# Mutating a nanobody against a Bacteroidota nuclear transport factor 2 family protein

The target, a nuclear transport factor 2 family protein from Bacteroidota (possibly one domain of it): MVTETFAKSFADTWAAAWNAHNLDAILSHYSDNFTIETPMAAKLLAGNEGVVHGKEAVREYWQIGLQRIPDLHFEILDVLTGINSLTIYYINTATGRKSAESLFFNDTGKIHRAFVMYS

The starting nanobody: QVQLQESGGGLVQAGGSLRLSCAVSGILVSLAVMYWYRQAPGKQRELVAIITIDGIIYYADSAKGRFTISRDNTKNTVYLQMDNLKPEDTAVYYCNAKRLLKSYWGQGTQVTVSS

Predicted starting complex, target first:
């Protein structure tokens, strides 16, 4: 299902899209109705409890993030594999903050659920 | 042993062009995410361009419209064509490969753009 080789190649490609600050490339990995749970959304979005639903809302949220951290750059530290999921452990070199991001794939190979944890 | 070797740097007048090469051995460029970075003295290293495993290309704003990244899988080499060069493009240029979470760097090649 999710192999170690697939997970590592996916993480490298995923990080490249973020490092390019290209929202279309980033979002291409996600389903239209995906949900992301992240403490950062609670911090950056007034009244948000840390969950963002759907590509349009997530695009807006990520645009705020990229504007706040214009030198955002991710380096992968490790990748862990589940049945239909993987976790990317990475560092944002602009802030020094480490993150674990768990990504769950649907039947079409798109991420439909994501969870972010910060150091 | 993985090696990345940049070449093609040098001194060029403003408005001129250079083509940088990154010859790779030990891994296939077709299976890696390939980056070009640059670093001017006293500044942080900055992204210039990316070519993904699937051949999707991204440029930093400073490079758009002037620089072109490309890949030749038969020569296992990545290129950076730099046109309409400006003095602010003066830097050491590095190629970088990401393959299966490992990061490999070249030694860098100096580009100097005189006015």
């Amino acid at each position: 299902m999710v192999t170690e080789t697939f997970a590592k190649s996916f993480a490298d490609t995923w990080a490249a899209a973020w490092n390019a600050h290209n929202l279309d490339a980033i979002l291409s990995h996600y389903s239209d109705n995906f949900t992301i749970e992240t403490p950062m959304a609670a911090k950056l979005l007034a009244g948000n409890e840390g969950v963002v639903h759907g590509k349009e809302a997530v695009r807006e949220y990520w645009q705020i993030g990229l504007q706040r951290i214009p030198d955002l750059h991710f380096e992968i530290l490790d990748v862990l594999t589940g049945i239909n999921s993987l976790t990317i452990y990475y560092i944002n070199t602009a802030t020094g903050r480490k993150s674990a991001e768990s990504l769950f794939f649907n039947d079409t190979g798109k991420i439909h659920r994501a969870f972010v944890m910060y150091s | 042993q993985v090696q990345l070797q940049e070449s093609g740097g040098g001194l060029v007048q403003a408005g001129g062009s250079l083509r940088l090469s990154c010859a790779v051995s030990g891994i296939l460029v077709s299976l890696a995410v390939m980056y070009w970075y640059r670093q001017a003295p006293g500044k942080q290293r900055e992204l210039v361009a990316i070519i993904t495993i699937d051949g999707i290309i991204y440029y930093a704003d400073s490079a758009k419209g002037r620089f072109t990244i490309s890949r030749d899988n038969t020569k296992n080499t990545v290129y950076l064509q730099m046109d309409n060069l400006k003095p602010e493009d003066t830097a050491v240029y590095y190629c970088n490969a990401k393959r299966l979470l490992k990061s490999y760097w070249g030694q860098g090649t100096q580009v100097t753009v005189s006015s």

The site was a helical surface of the target, including Lys8, Asp12 and the alanine-rich patch around Ala16 and Ala20. Beside it lay target loop residues Asn22 and His73 and strand residues Ile76, Asp78 and Val79. Numbering is sequential along each chain and follows no antibody scheme.

All structures and binding effects here were computed, not measured, and may be mistaken. Each candidate added nanobody mutations to the best design so far, called the reference, which changed only where stated.

## Candidate 1

The mutations were p.Tyr35His (CDR1), p.Ile50Phe (CDR2) and p.Leu101Met (CDR3). Tyr35 had touched target Ala16 and hydrogen-bonded to Asn19. Ile50 had covered target Ala16 and Ala20, and Leu101 had nestled against target Lys8, Ile76, Asp78 and Val79.

Swapped into the reference, the trio severely impaired predicted binding. No reliable pose emerged, and with three contact residues altered, none could be blamed individually.

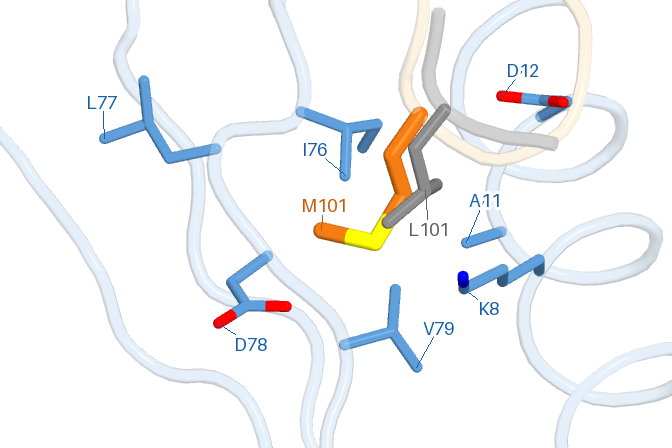
p.Leu101Met overlaid on the earlier pose near target Lys8, Ile76 and Val79, with the old side chain gray, the new one orange and target residues blue. Each close-up shows one of several predicted models, with close polar atoms joined by dashes; only those that persist from model to model count as bonds in the text.

## Candidate 2

Here p.Leu101Lys stood alone. Besides its side-chain contacts, Leu101 had made a backbone hydrogen bond to target Asp12.

The variant's modelled grip loosened drastically, leaving no dependable pose. Lysine probably put a charge where target Ile76 and Val79 favored a branched hydrocarbon, and close to the like charge of target Lys8.

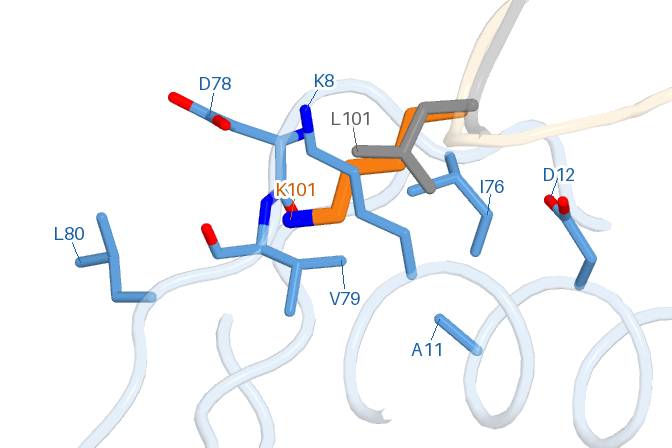
p.Leu101Lys overlaid on the earlier pose near target Lys8, Ile76, Asp78 and Val79.

## Candidate 3

This candidate paired p.Val33Ile with p.Ile50Ser. Val33 in CDR1 had rested against target Asp12, and Ile50 against the target's alanine patch.

The predicted interaction was greatly weakened, and the complex could not be placed reliably. Serine may have left the target's methyl groups uncovered, or isoleucine may have crowded its Asp12.

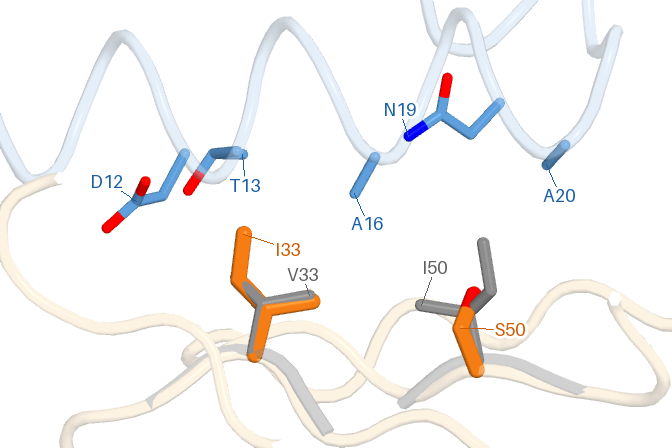
p.Val33Ile and p.Ile50Ser overlaid on the earlier pose near target Asp12, Ala16 and Ala20.

## Candidate 4

The mutations were p.Ala32Ser and p.Arg99Val. Ala32 in CDR1 had no persistent target contact, while Arg99 in CDR3 had grazed target Ser9 and Asp12.

The model expected binding to hold. Ser32 stayed clear of the target and Val99 brushed its Asp12, suggesting that the arginine's charge had contributed little.

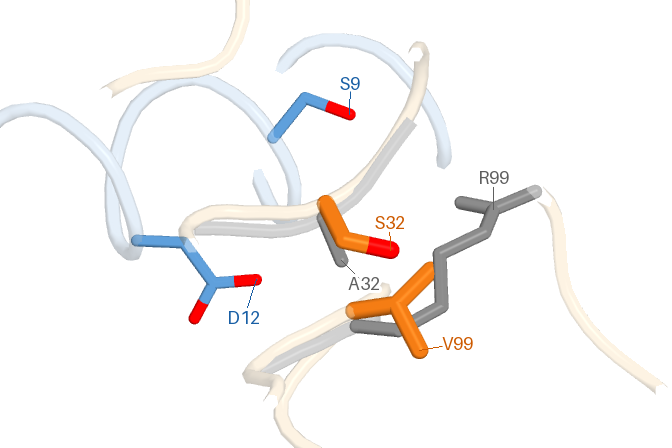
p.Arg99Val and p.Ala32Ser, with target Ser9 and Asp12.

## Candidate 5

The single mutation p.Tyr58Arg replaced a CDR2 ring that had lain across target Ala17, Ala20, Asn22 and Ala25.

The swap sharply impaired predicted binding, with no trustworthy pose. A flat ring can cover a shallow alanine surface, which a flexible, charged arginine probably could not.

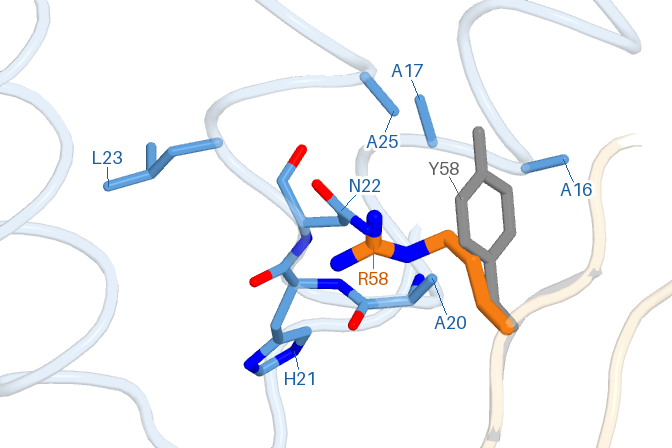
p.Tyr58Arg overlaid on the earlier pose near target Ala17, Ala20, Asn22 and Ala25.

## Candidate 6

This candidate combined p.Leu28Thr and p.Ala32Ser in CDR1 with p.Ile53Pro in CDR2. Only Ile53 had reached the target, skimming Ser9 and Thr13.

The modelled grip tightened greatly, and this became the reference. Pro53 just brushed target Thr13 and the others made no lasting contact, so contacts did not explain the gain. Proline may have stiffened CDR2, but it was not tested alone.

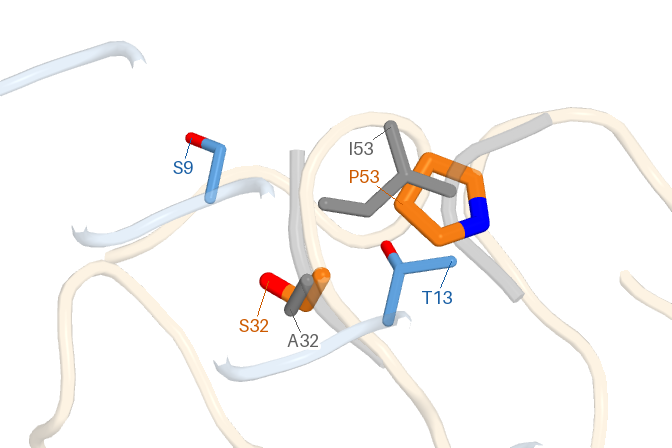
p.Ile53Pro and p.Ala32Ser, with target Ser9 and Thr13.

## Candidate 7

Next, p.Arg99Tyr replaced the arginine that had grazed target Ser9 and Asp12.

The predicted interaction was preserved. Tyr99 only skimmed target Asp12, as valine had, so this side chain seemed peripheral.

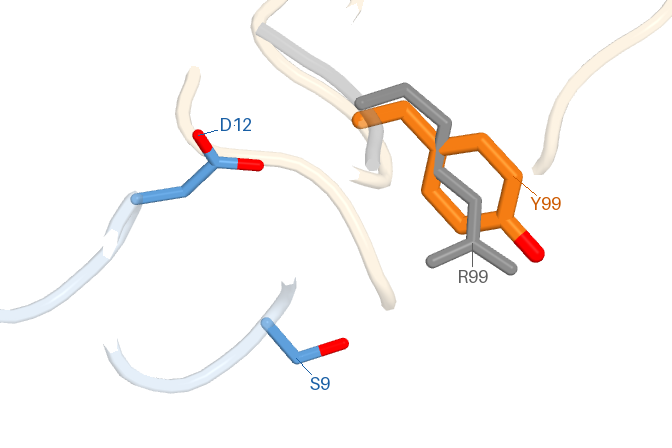
p.Arg99Tyr, with target Ser9 and Asp12.

## Candidate 8

The mutation p.Leu31Thr altered a CDR1 residue without steady target contact.

Binding was expected to hold. Thr31 also stayed off the target, which plausibly made its smaller, more polar side chain harmless.

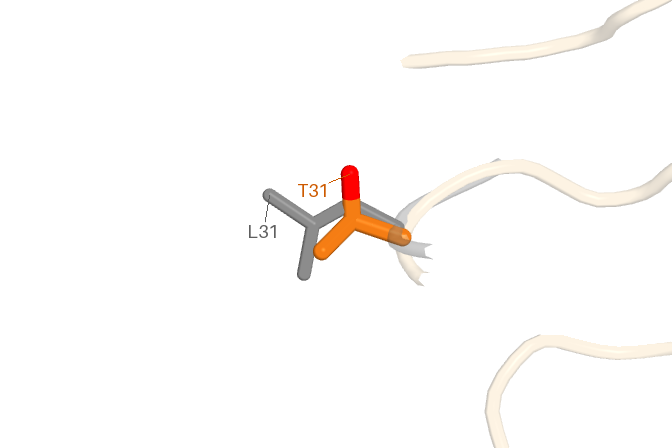
p.Leu31Thr, with no target residue close enough to draw.

## Candidate 9

Here p.Leu31Ile accompanied p.Arg99Pro. Leu31 had stood apart from the target, and Arg99 had lightly touched its Ser9 and Asp12.

Together they badly impaired predicted binding, and no convincing pose remained. Proline was the likelier cause, though not isolated. It restricts the backbone, and the neighboring Leu100 and Leu101 both used theirs to hydrogen-bond to target Asp12.

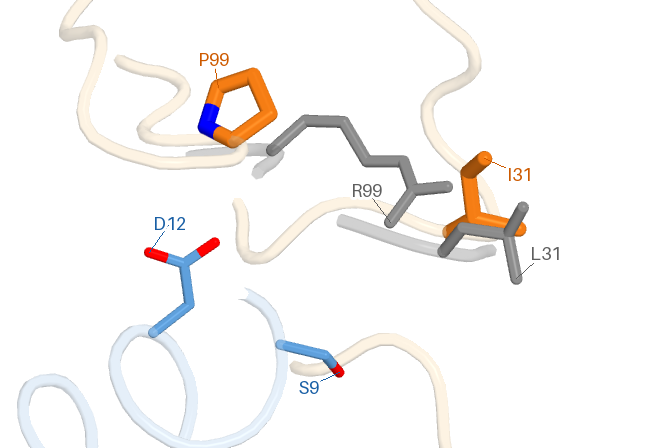
p.Arg99Pro and p.Leu31Ile, with target Ser9 and Asp12.

## Candidate 10

This candidate joined p.Thr52Val in CDR2 to p.Arg99Tyr. Thr52 had skimmed target Ala16, and Arg99 target Ser9 and Asp12.

The computed grip tightened, and both mutations entered the reference. Val52 and Tyr99 touched only lightly, and Ile50 lost a contact with target Asn19. Since p.Arg99Tyr alone had been neutral, valine or the pairing probably mattered. Trading a hydroxyl for a methyl may have suited target Ala16.

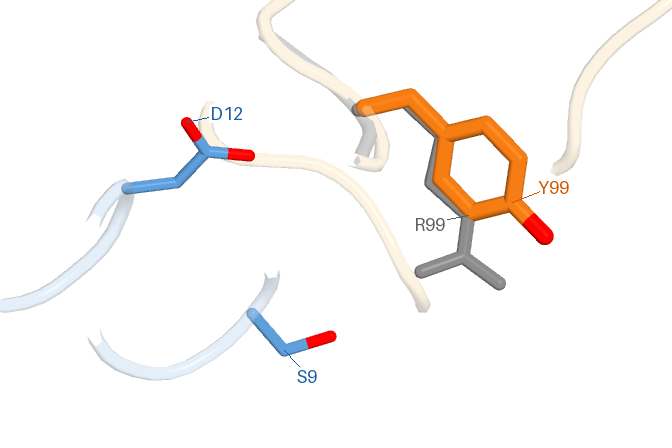
p.Arg99Tyr, with target Ser9 and Asp12.

## Candidate 11

The mutations were p.Lys98Asn and p.Leu100Arg, both in CDR3. Lys98 had touched target Asp12 and formed a salt bridge with Glu75. Leu100 had leaned on target Lys8 and bonded through its backbone to Asp12.

The predicted interaction was preserved, but in a different pose. Asn98 met target Phe6 and hydrogen-bonded to its backbone, while Arg100 made no lasting contact. The tie therefore said little about tolerance in the original pose.

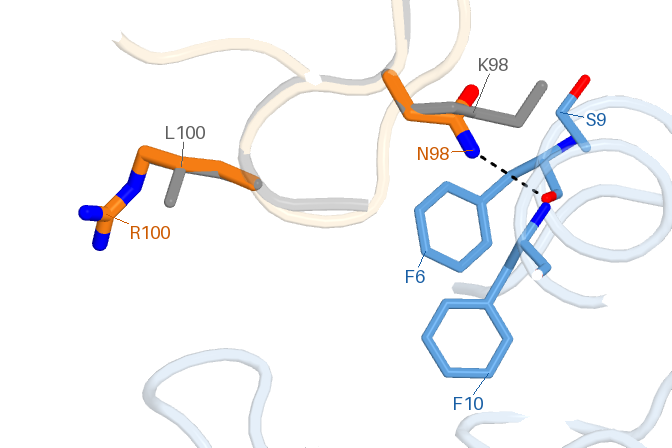
p.Lys98Asn and p.Leu100Arg, with the old binder overlaid on the new pose near target Phe6, Ser9 and Phe10.

## Candidate 12

This candidate carried p.Pro53Asp, p.Tyr58Glu and p.Lys98Arg. Pro53 had brushed target Thr13, Tyr58 had covered target Ala20, Asn22 and Ala25, and Lys98 had engaged target Asp12 and Glu75.

The model expected binding to fall steeply and found no reliable pose. A carboxylate on the alanine patch was a plausible cause, echoing arginine at 58, though the other mutations could have contributed.

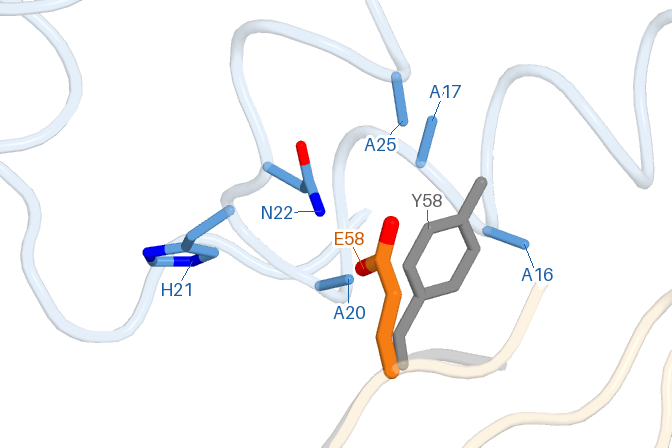
p.Tyr58Glu overlaid on the earlier pose near target Ala20, Asn22 and Ala25.

## Candidate 13

Here p.Lys98Thr and p.Leu100Glu replaced the nanobody's partners for target Glu75 and Lys8, respectively. Both had also contacted target Asp12.

The pair strongly impaired predicted binding. Thr98 still touched target Asp12 and Glu100 kept the backbone bond, but the salt bridge and the Lys8 contact vanished, as did Tyr58's contact with target Asn22. New contacts from Val33, Tyr35 and Leu47 to the target's alanines did not compensate. Making CDR3 more negative near the target's acidic residues was probably costly.

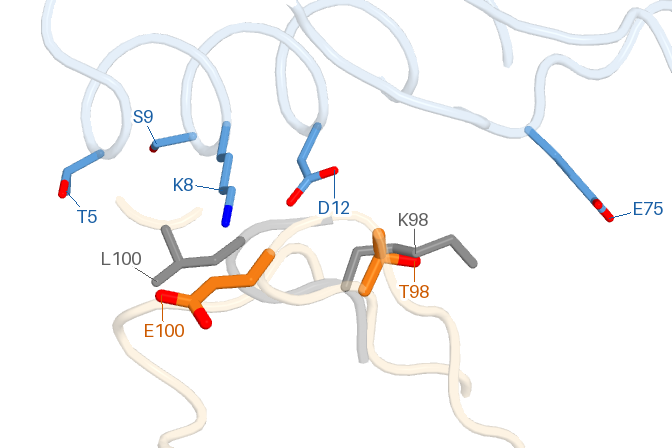
p.Leu100Glu and p.Lys98Thr, with target Lys8, Asp12 and Glu75.

## Candidate 14

The reversions p.Ser32Ala and p.Val52Thr came with p.Ile57Thr in CDR2. Only Val52 had touched the target, lightly, at Ala16.

The modelled grip loosened. None of the new residues made steady contact. This fitted a preference for valine at 52 without proving it.

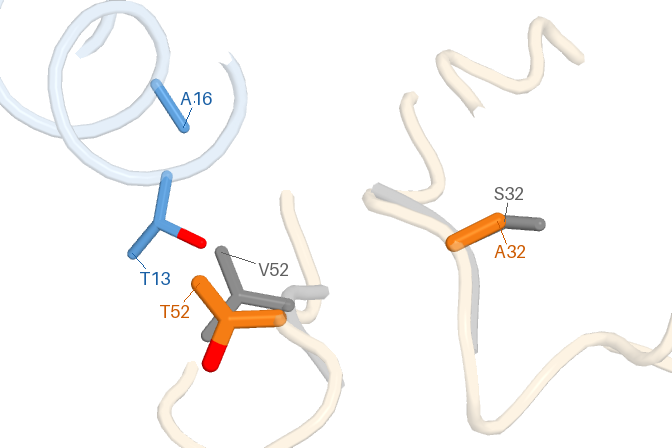
p.Val52Thr and p.Ser32Ala, with target Thr13 and Ala16.

## Candidate 15

The mutation p.Lys102Arg changed a CDR3 residue with no regular target contact.

The predicted interaction was preserved. Arg102 kept the charge and likewise stayed off the target, so the interface probably saw little difference.

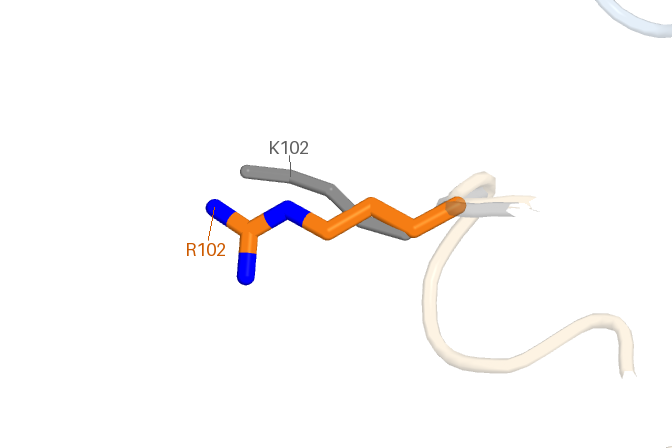
p.Lys102Arg, with no target residue close enough to draw.

## Candidate 16

With p.Leu100Gly, the nanobody shed the side chain lying against target Lys8, at a residue whose backbone bonded to target Asp12.

Binding was expected to fall. Gly100 merely grazed both residues, and the hydrogen bond was gone. Leucine had probably covered the lysine's hydrocarbon stem and kept the loop less flexible than glycine could.

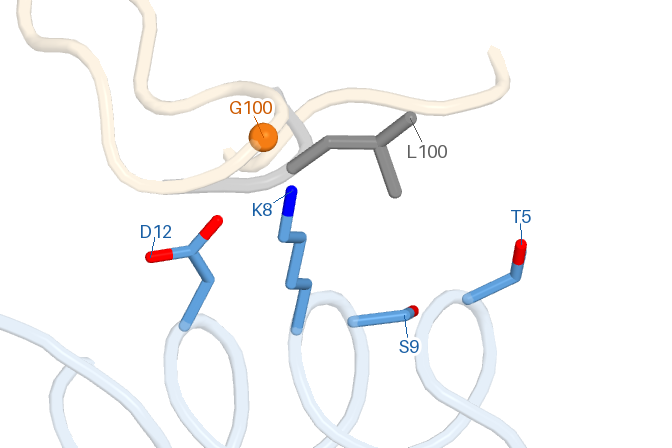
p.Leu100Gly, with target Lys8 and Asp12.

## Candidate 17

The mutations were p.Val33Ala, p.Tyr35Pro and p.Tyr58Trp. Val33 had touched target Asp12, Tyr35 had hydrogen-bonded to target Asn19, and Tyr58 had covered target Ala20, Asn22 and Ala25.

The combination severely impaired predicted binding, leaving no credible pose. Proline could not reproduce tyrosine's hydrogen bond and may have distorted the nanobody's strand, so tryptophan at 58 could not be judged separately.

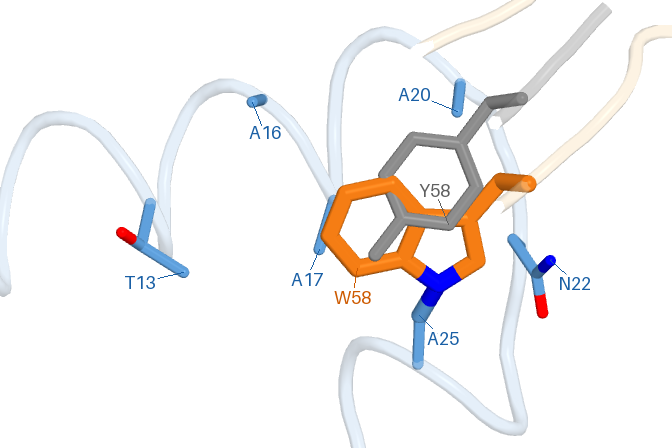
p.Tyr58Trp overlaid on the earlier pose near target Ala20, Asn22 and Ala25.

## Candidate 18

Here p.Ile50Thr and p.Tyr58Thr altered the CDR2 residues that together covered target Ala16, Ala20, Asn22 and Ala25.

The computed grip loosened greatly. Thr50 only skimmed target Ala16. Thr58 touched target Ala20 and hydrogen-bonded to Asn22, but missed Ala25. Val33, Tyr35 and Leu47 gained alanine contacts, yet the polar links from Tyr35, framework Tyr37 and Lys98 to target Asn19, His73 and Glu75, respectively, broke. The threonines were probably too small and polar for this patch.

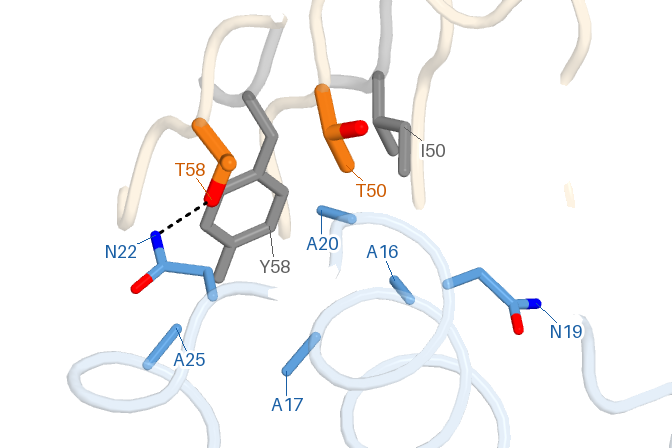
p.Tyr58Thr and p.Ile50Thr, with target Ala16, Ala20, Asn22 and Ala25.

## Candidate 19

The mutation p.Ile56Ser changed a CDR2 residue without persistent target contact.

The predicted interaction was strengthened, and this became the reference. Ser56 stayed off the target, but Tyr35, Leu47 and Val52 gained contacts with target Ala16, Ala20 and Thr13, respectively. Tyr37 lost its bond to target His73, and Tyr58 its contact with target Asn22. The effect seemed indirect, perhaps a resettling of CDR2, since similar alanine contacts had also appeared in poorer candidates.

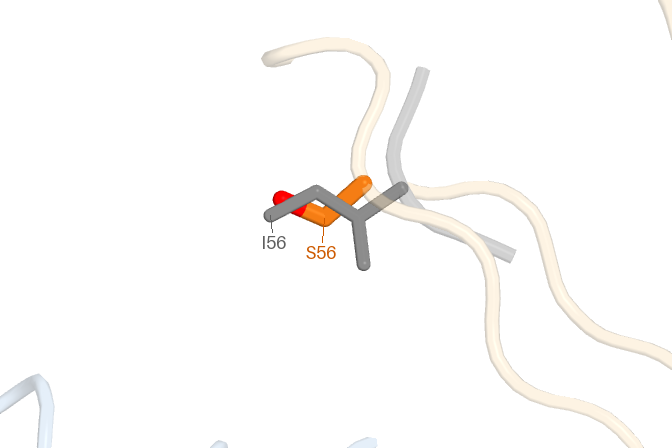
p.Ile56Ser, with no target residue close enough to draw.

## What the predictions favored

Candidate 19 was the best overall: QVQLQESGGGLVQAGGSLRLSCAVSGITVSLSVMYWYRQAPGKQRELVAIIVPDGSIYYADSAKGRFTISRDNTKNTVYLQMDNLKPEDTAVYYCNAKYLLKSYWGQGTQVTVSS

It carried p.Leu28Thr, p.Ala32Ser, p.Thr52Val, p.Ile53Pro, p.Ile56Ser and p.Arg99Tyr. Its interface was modelled with confidence, and its predicted binding far exceeded that of the start.

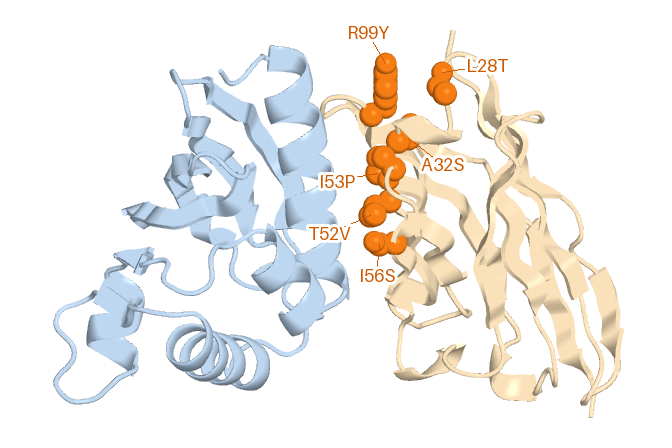
The final complex, with the target pale blue, the nanobody pale orange and the side chains that differ from the start as orange spheres.

The predictions favored broad, uncharged cover for the target's alanines: Tyr58 over Ala20 and Ala25, Ile50 over Ala16 and Ala20, and framework Leu47 beside Ala20. Nanobody Tyr35 supplied a ring for target Ala16 and a hydroxyl for Asn19, while the small, hydrophobic Val52 met target Thr13.

Near target Lys8 and the strand, they favored leucines at nanobody positions 100 and 101, with their backbones bonded to target Asp12 and with Val33 and Lys98 alongside. The gains came from mutations at or beyond the rim of this core.

The clearest things to avoid were arginine at nanobody position 58, lysine at 101 and glycine at 100. Combined mutations also cautioned, less firmly, against small polar residues at 50, proline at 35 or 99, and a more acidic CDR3.